Biochemist: The target is a DUF5085 family protein from Streptococcus, with this sequence: MIEKAIIKQTHLVKKTVRIEADQLPALFEYTEYLPFEFGIYKDGPTFFEITPSQYQEEKQTYDVYIPINTEVASTDDFTYVPSLEIKGVRKRVPFEEELDEHLNSMKDYMREEGLAIPDKLFLIITPVYGQLFADIIIPEEN

The starting minibinder is: MKIFSDAFVEEKAEKIRNDPNMSEAQKEDKIRRLRKYAAVQNIYQYEVELEPAGPFFLRTYKPSITPEELEKLIQ

The two are predicted to dock like this:
């Protein structure tokens, strides 16, 4: 089901990476591990910010946001982000499904609702009882 | 599907074993905590809090347990 949503998260660390799509599972594992390494706690799932127009490229740029339980100092490797708010449309899908049809239906919904569509989306990877889901967020353009 | 594969956990455990800045007692403790952390995280999920906000729904993702509860589980 497609819904209008505001996603709000506080205390994140952000890292930008450029990787091949088949490296995404390893990146996800690393984002779930990183708080353990630094003795802090994850306070939400990992968010991936993606530019859809890059989808066919061999490597894709991901802005990765890791919600944590406290403020931390920025380093050379990651940037502390006090808060992230995403206003747009949301759809939850099984992680292994192809995104194209889901994205097209979400864009059709946004057009019907009079919402501008940017070249940007977020994926939120959420485990649910041994299965991964992707929450697809298309932010409305300001 | 597991958040942490067995191969990933063993890779991190080996890095801990080889850390020159840790005593053997510190290594054993951290590896034990790593294995428990991975086991807990592979079965826990993120709850989505939902609140109406006009035509929108406000969604906030939270772990199903608190940091204090997690610490008790990995002791």
């Amino acid at each position: 089901m497609i819904e209008k949503a505001i996603i709000k998260q506080t205390h994140l660390v952000k890292k930008t990476v450029r990787i091949e799509a088949d490296q995404l599972p390893a990146l996800f594992e690393y984002t779930e591990y990183l708080p353990f390494e630094f003795g802090i706690y994850k306070d939400g799932p990992t968010f991936f910010e993606i530019t859809p127009s890059q989808y066919q490229e061999e490597k894709q740029t991901y802005d990765v946001y890791i919600p944590i339980n406290t403020e931390v100092a920025s380093t050379d490797d990651f940037t502390y982000v006090p808060s992230l708010e995403i206003k747009g449309v949301r759809k939850r899908v099984p992680f292994e499904e192809e995104l194209d049809e889901h994205l097209n239906s979400m864009k059709d919904y946004m057009r019907e609702e009079g919402l501008a569509i940017p070249d940007k989306l977020f994926l939120i990877i959420t485990p649910v009882y041994g299965q991964l889901f992707a929450d697809i967020i298309i932010p409305e353009e300001n | 599907m597991k958040i942490f594969s067995d191969a990933f956990v063993e890779e991190k455990a080996e890095k801990i074993r080889n850390d020159p800045n840790m005593s053997e007692a510190q290594k054993e403790d951290k590896i034990r905590r790593l294995r428990k952390y991975a086991a807990v995280q592979n079965i826990y999920q993120y709850e989505v809090e939902l609140e109406p906000a006009g035509p929108f729904f406000l969604r906030t993702y939270k772990p199903s347990i608190t940091p204090e509860e997690l610490e008790k589980l990995i002791q």

Structural biologist: Every structure and outcome here is a computed prediction, with no binding measurements behind it.

Biochemist: What does the first trial, F to L at binder position 4, do?

Structural biologist: Predicted affinity increases, and this variant becomes the reference, the design that later replacements build on and are compared with. Leucine in this loop lies against target E29, E32 and Y33, just as phenylalanine does. The smaller side chain may fit that helix more comfortably, though the contacts show no difference.

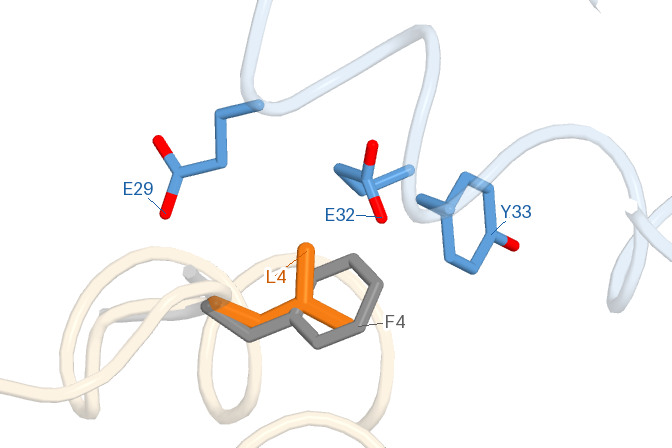
F to L at position 4 beside target E29, E32 and Y33, with the old side chain gray, the new one orange and target residues blue. These views use one predicted model apiece and draw its polar contacts as dashes; a bond that most other predictions lack is treated as absent in the text.

Biochemist: What about Y to N at position 61, in the binder's second strand?

Structural biologist: It is a poorer predicted binder, so tyrosine stays. The ring nestles among target I7, P45, I124 and T126, and the residue hydrogen bonds to target Q9, R90 and D135. Asparagine holds no consistent contact, and the binder shifts on the target. It is probably too short and polar to fill this site.

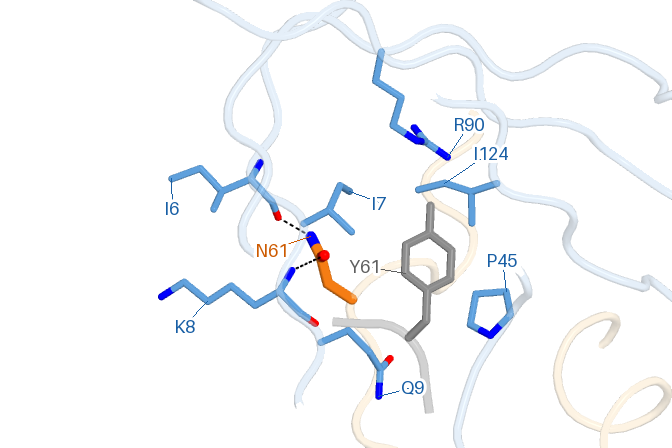
Y to N at position 61, with target residues including I7, P45, R90 and I124.

Biochemist: And L to Y at position 58, on the same strand?

Structural biologist: Predicted affinity is about the same, and the reference keeps leucine. Either side chain rests on target I6 and K8, so the ring and hydroxyl seem to add little.

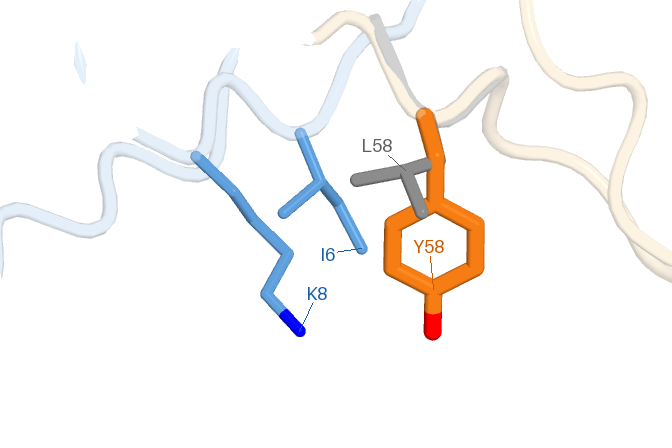
L to Y at position 58, beside target I6 and K8.

Biochemist: Next door, how does R to V at position 59 fare?

Structural biologist: It is predicted to bind better and becomes the reference. Arginine forms a salt bridge with target E3, but also brings its positive charge close to target R90. Valine gives up the bridge while still touching target I7 and R90 and keeping a backbone hydrogen bond to I6. Relief from repulsion plausibly outweighs the loss, and valine's branched shape generally suits a strand. Elsewhere, binder Q45 and Y46 gain hydrogen bonds to the target backbone.

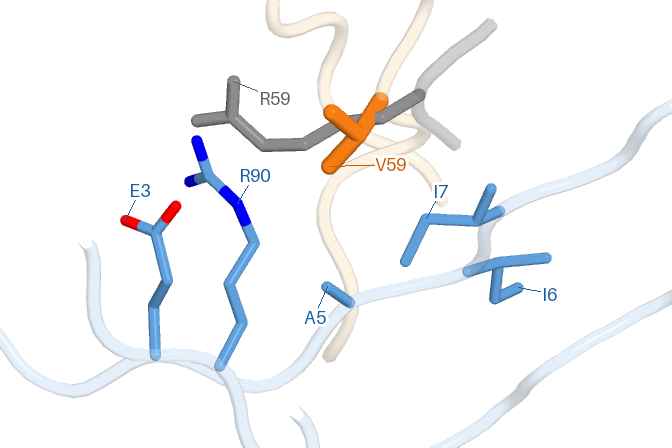
R to V at position 59, with target E3, A5, I6, I7 and R90.

Biochemist: What follows from pairing S to N at position 5 with L to W at position 70?

Structural biologist: Predicted affinity decreases, so neither is kept. Binder S5, in the opening loop, hydrogen bonds to target E29, which asparagine only grazes. In the third helix, tryptophan leans on target Y41 as leucine does. The lost bonds or the added bulk could be responsible, and this trial cannot separate them.

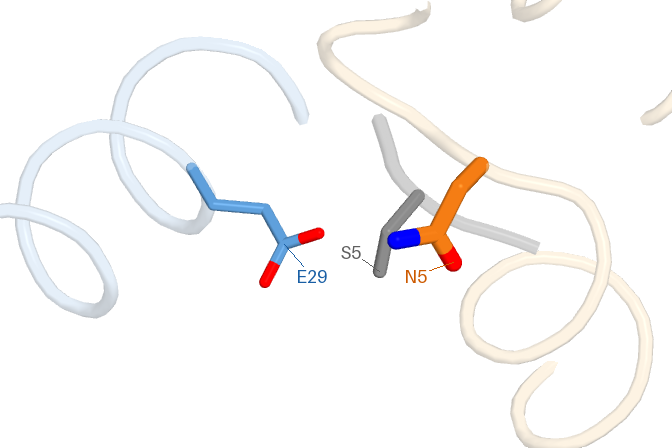
S to N at position 5, beside target E29.

Biochemist: Back on the second strand, what does F to L at position 57 do?

Structural biologist: It leaves predicted affinity essentially unchanged, and phenylalanine stays. Both residues touch target E3 and pair with the backbone of target K4 and I6. That pairing uses main-chain atoms, which may be why the ring is dispensable.

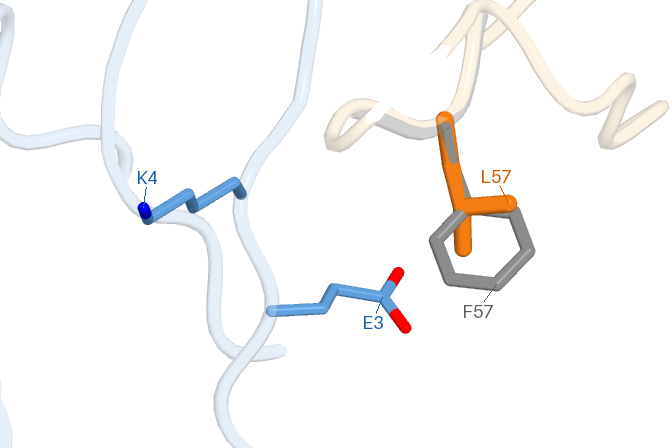
F to L at position 57, near target E3 and K4.

Biochemist: How about P to A at position 67, in the third helix?

Structural biologist: The variant is predicted to bind about equally well, so proline remains. Proline meets target D43 and N69, whereas alanine meets target Y41 and N69. It looks like an even exchange along the target's loops.

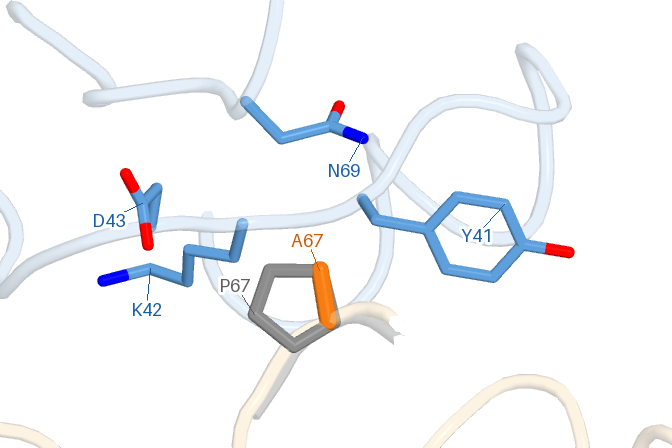
P to A at position 67, with target Y41, K42, D43 and N69.

Biochemist: And K to I at position 12, in the first helix?

Structural biologist: Predicted affinity holds steady, and lysine is retained. Both side chains sit against target Y33. Lysine's hydrocarbon stem may already give that ring the nonpolar contact that isoleucine offers.

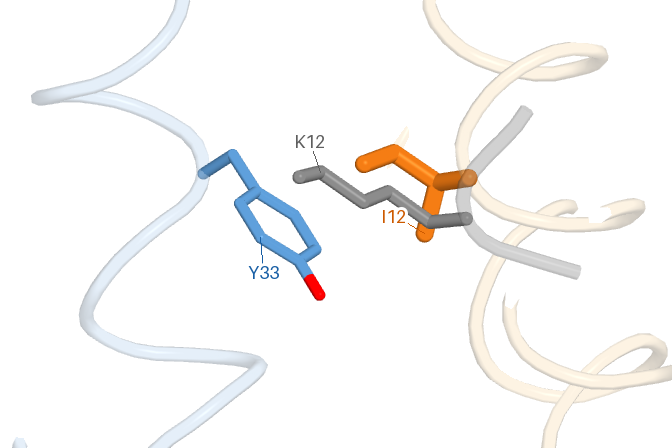
K to I at position 12, beside target Y33.

Biochemist: What happens with S to K at position 5 together with R to F at position 33?

Structural biologist: This is a comparable predicted binder, and the reference stands. Lysine loses serine's hydrogen bonds to target E29. In the second helix, phenylalanine keeps arginine's contact with target F36 and extends to G39 and Y41. A gain there might offset a loss at position 5, or both replacements might matter little.

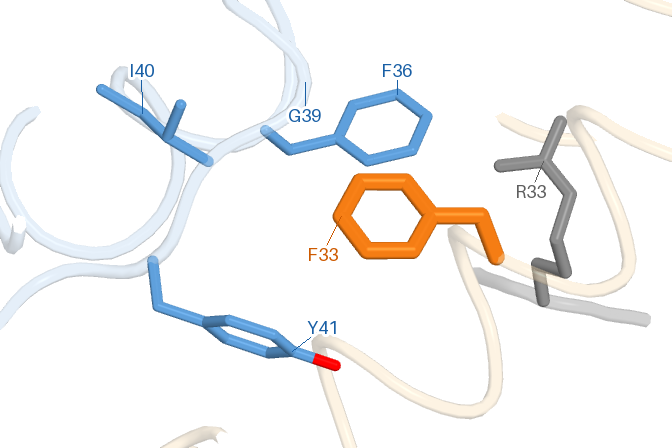
R to F at position 33, with target F36, G39, I40 and Y41.

Biochemist: How does Q to H at position 45, in a binder loop, turn out?

Structural biologist: Predicted affinity stays roughly level, so the reference keeps glutamine. Glutamine rests against target Y129 and hydrogen bonds to its backbone. Histidine lacks that bond but touches both target V128 and Y129, and the broader contact may make up the difference.

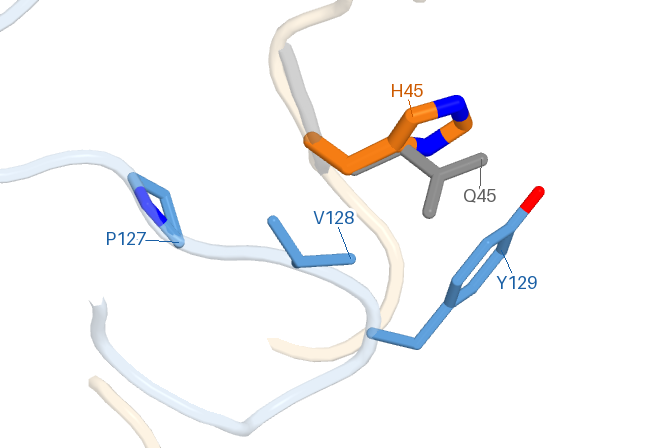
Q to H at position 45, with target P127, V128 and Y129.

Biochemist: What about R to E at position 33, by itself?

Structural biologist: It is predicted to bind worse, so arginine stays. Glutamate scarcely reaches target F36, and the binder's third helix loses contacts with target Y41, D43 and N69. Arginine and phenylalanine both have flat groups that can cover an aromatic ring, which may be what this spot needs. A negative charge may also be unwelcome along a target helix carrying E32 and E37.

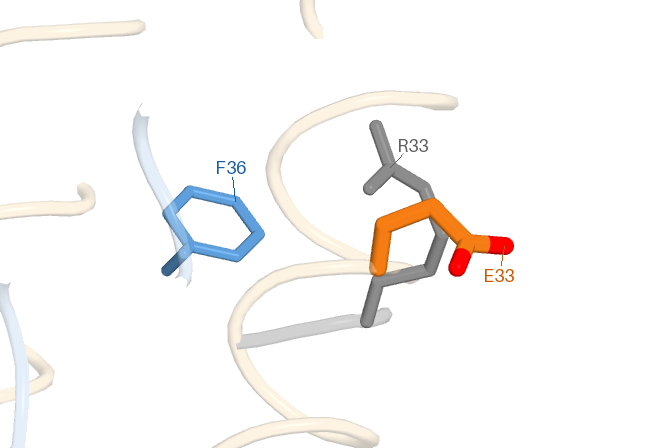
R to E at position 33, beside target F36.

Biochemist: How does V to K at position 59 compare?

Structural biologist: Predicted affinity decreases, and valine is kept. Lysine restores the salt bridge to target E3 and the backbone bond to target K8, but again places a positive charge near target R90. The hydrogen bonds that binder Q45 and Y46 gain with valine also disappear. Both arginine and lysine trail valine, which supports the inference that a long, positive side chain costs more here than its salt bridge repays.

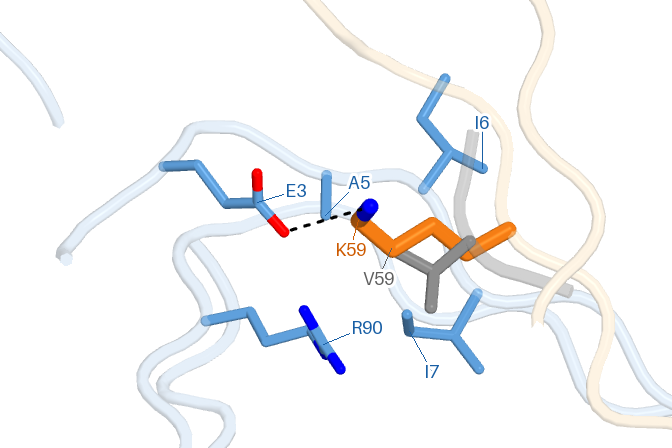
V to K at position 59, with target E3, A5, I6, I7 and R90.

Biochemist: What comes of F to V at position 8 with Y to L at position 46?

Structural biologist: Predicted affinity hardly moves, and neither is carried forward. In the first helix, valine keeps phenylalanine's contact with target E29 but no longer reaches Y33. In the first strand, leucine loses tyrosine's hydrogen bond to target G44, yet still covers G44, P45, T126 and P127 and keeps the backbone bond to P127. Neither binder ring appears essential.

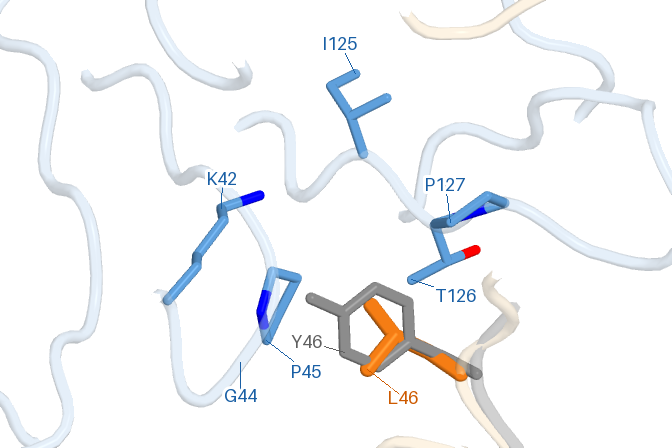
Y to L at position 46, with target residues including G44, P45, T126 and P127.

Biochemist: And M to G at position 1 alongside L to V at position 50?

Structural biologist: The pair is predicted to bind much like the reference, which stays. Methionine at the binder's tip touches target L132, while glycine only brushes target G130. Position 50, in the first strand, makes marginal contact with target E3 either way. Both positions seem peripheral.

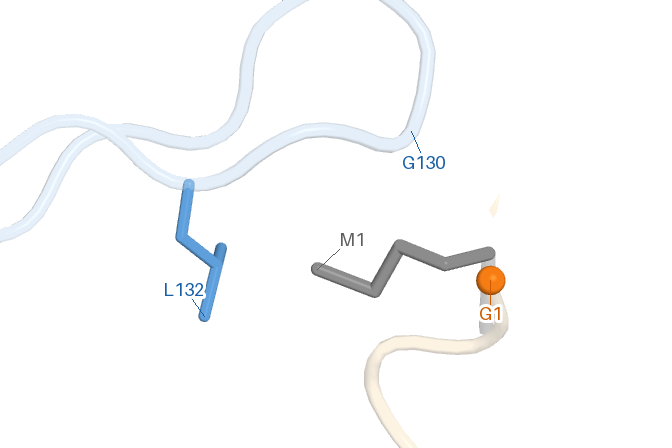
M to G at position 1, near target G130 and L132.

Biochemist: What about Y to Q at position 44 combined with F to Y at position 56?

Structural biologist: This is a far better predicted binder, and it becomes the reference. On the second strand, tyrosine keeps phenylalanine's contacts with target K4, A5, I6, K87 and E140, and adds a hydrogen bond to E140. Loop position 44 only skims target P127 before and after. Elsewhere, binder Q41 gains a hydrogen bond to target E32, and binder Y61 to target R90. This trial alone cannot assign the credit.

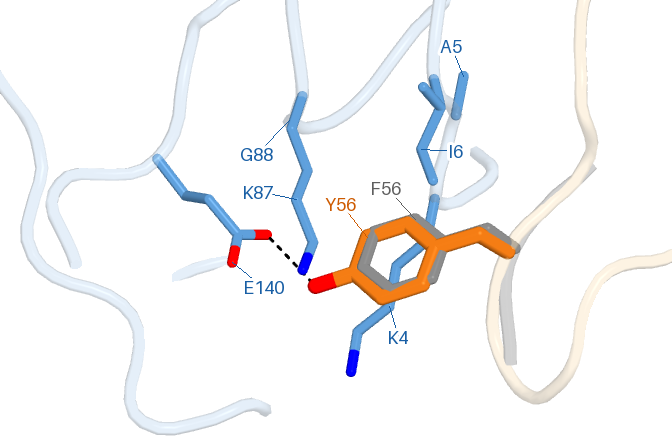
F to Y at position 56, with target K4, A5, I6, K87, G88 and E140.

Biochemist: What does Y to F at position 56 do, with binder Q44 left in place?

Structural biologist: Predicted affinity is about the same, and the reference keeps tyrosine. Phenylalanine loses the hydrogen bond and contact with target E140 but still lies across K4, A5, I6 and K87. The hydroxyl therefore seems to matter little, which points to position 44 as the main source of the preceding gain. Its own faint contacts do not explain why.

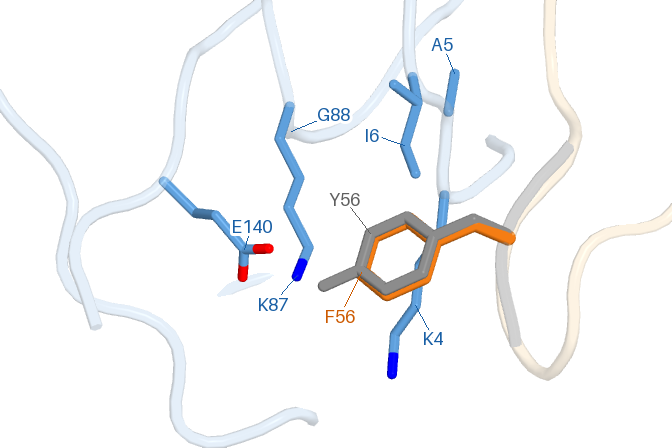
Y to F at position 56, with target K4, A5, I6, K87, G88 and E140.

Biochemist: And Y to R at position 46?

Structural biologist: There is no clear change in predicted affinity, so tyrosine remains. Arginine loses the hydrogen bond to target G44 and sits near the like charge of target K42, but preserves the contacts with G44, P45, T126 and P127, including the backbone bond to P127. As with leucine, covering that patch appears to be enough.

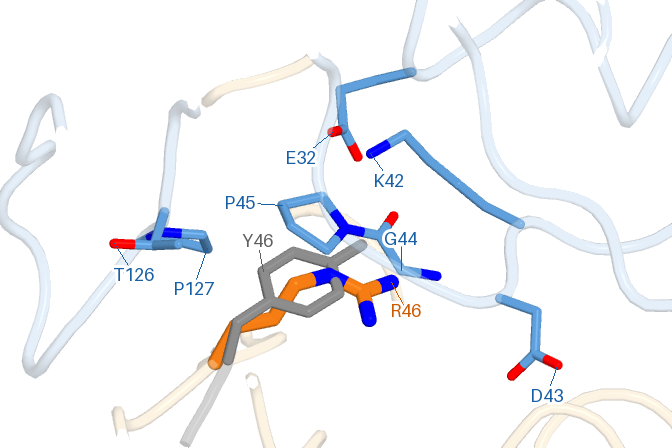
Y to R at position 46, with target residues including K42, G44, P45, T126 and P127.

Biochemist: Which design is best overall?

Structural biologist: The one carrying L4, Q44, Y56 and V59, which is predicted to bind far better than the start, with a confidently modelled interface: MKILSDAFVEEKAEKIRNDPNMSEAQKEDKIRRLRKYAAVQNIQQYEVELEPAGPYFLVTYKPSITPEELEKLIQ

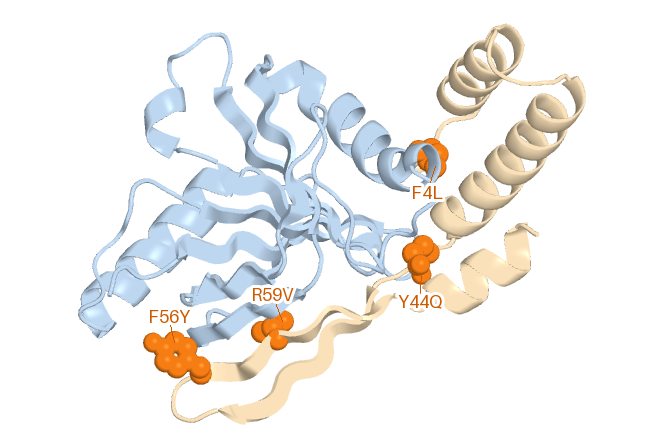
The whole final complex, with the target pale blue, the binder pale orange and side chains that differ from the start as orange spheres.

Biochemist: So what does this target want from a binder?

Structural biologist: The predictions favor a strand that pairs with the backbone of target K4 and I6. Along it, they favor tyrosine at binder position 61, filling a nonpolar site while bonding to target R90 and D135, and compact, uncharged valine at 59. Either ring serves at 56, and 57 and 58 accept leucine or an aromatic residue.

Against the target helix bearing Y33 and F36, they favor leucine over phenylalanine at binder position 4, and a side chain at 33 that can cover target F36. Glutamine appears preferable to tyrosine at 44, while 45 and 46 tolerate varied side chains.

They disfavor asparagine at 61, positive charge at 59, glutamate at 33, and asparagine at 5 combined with tryptophan at 70.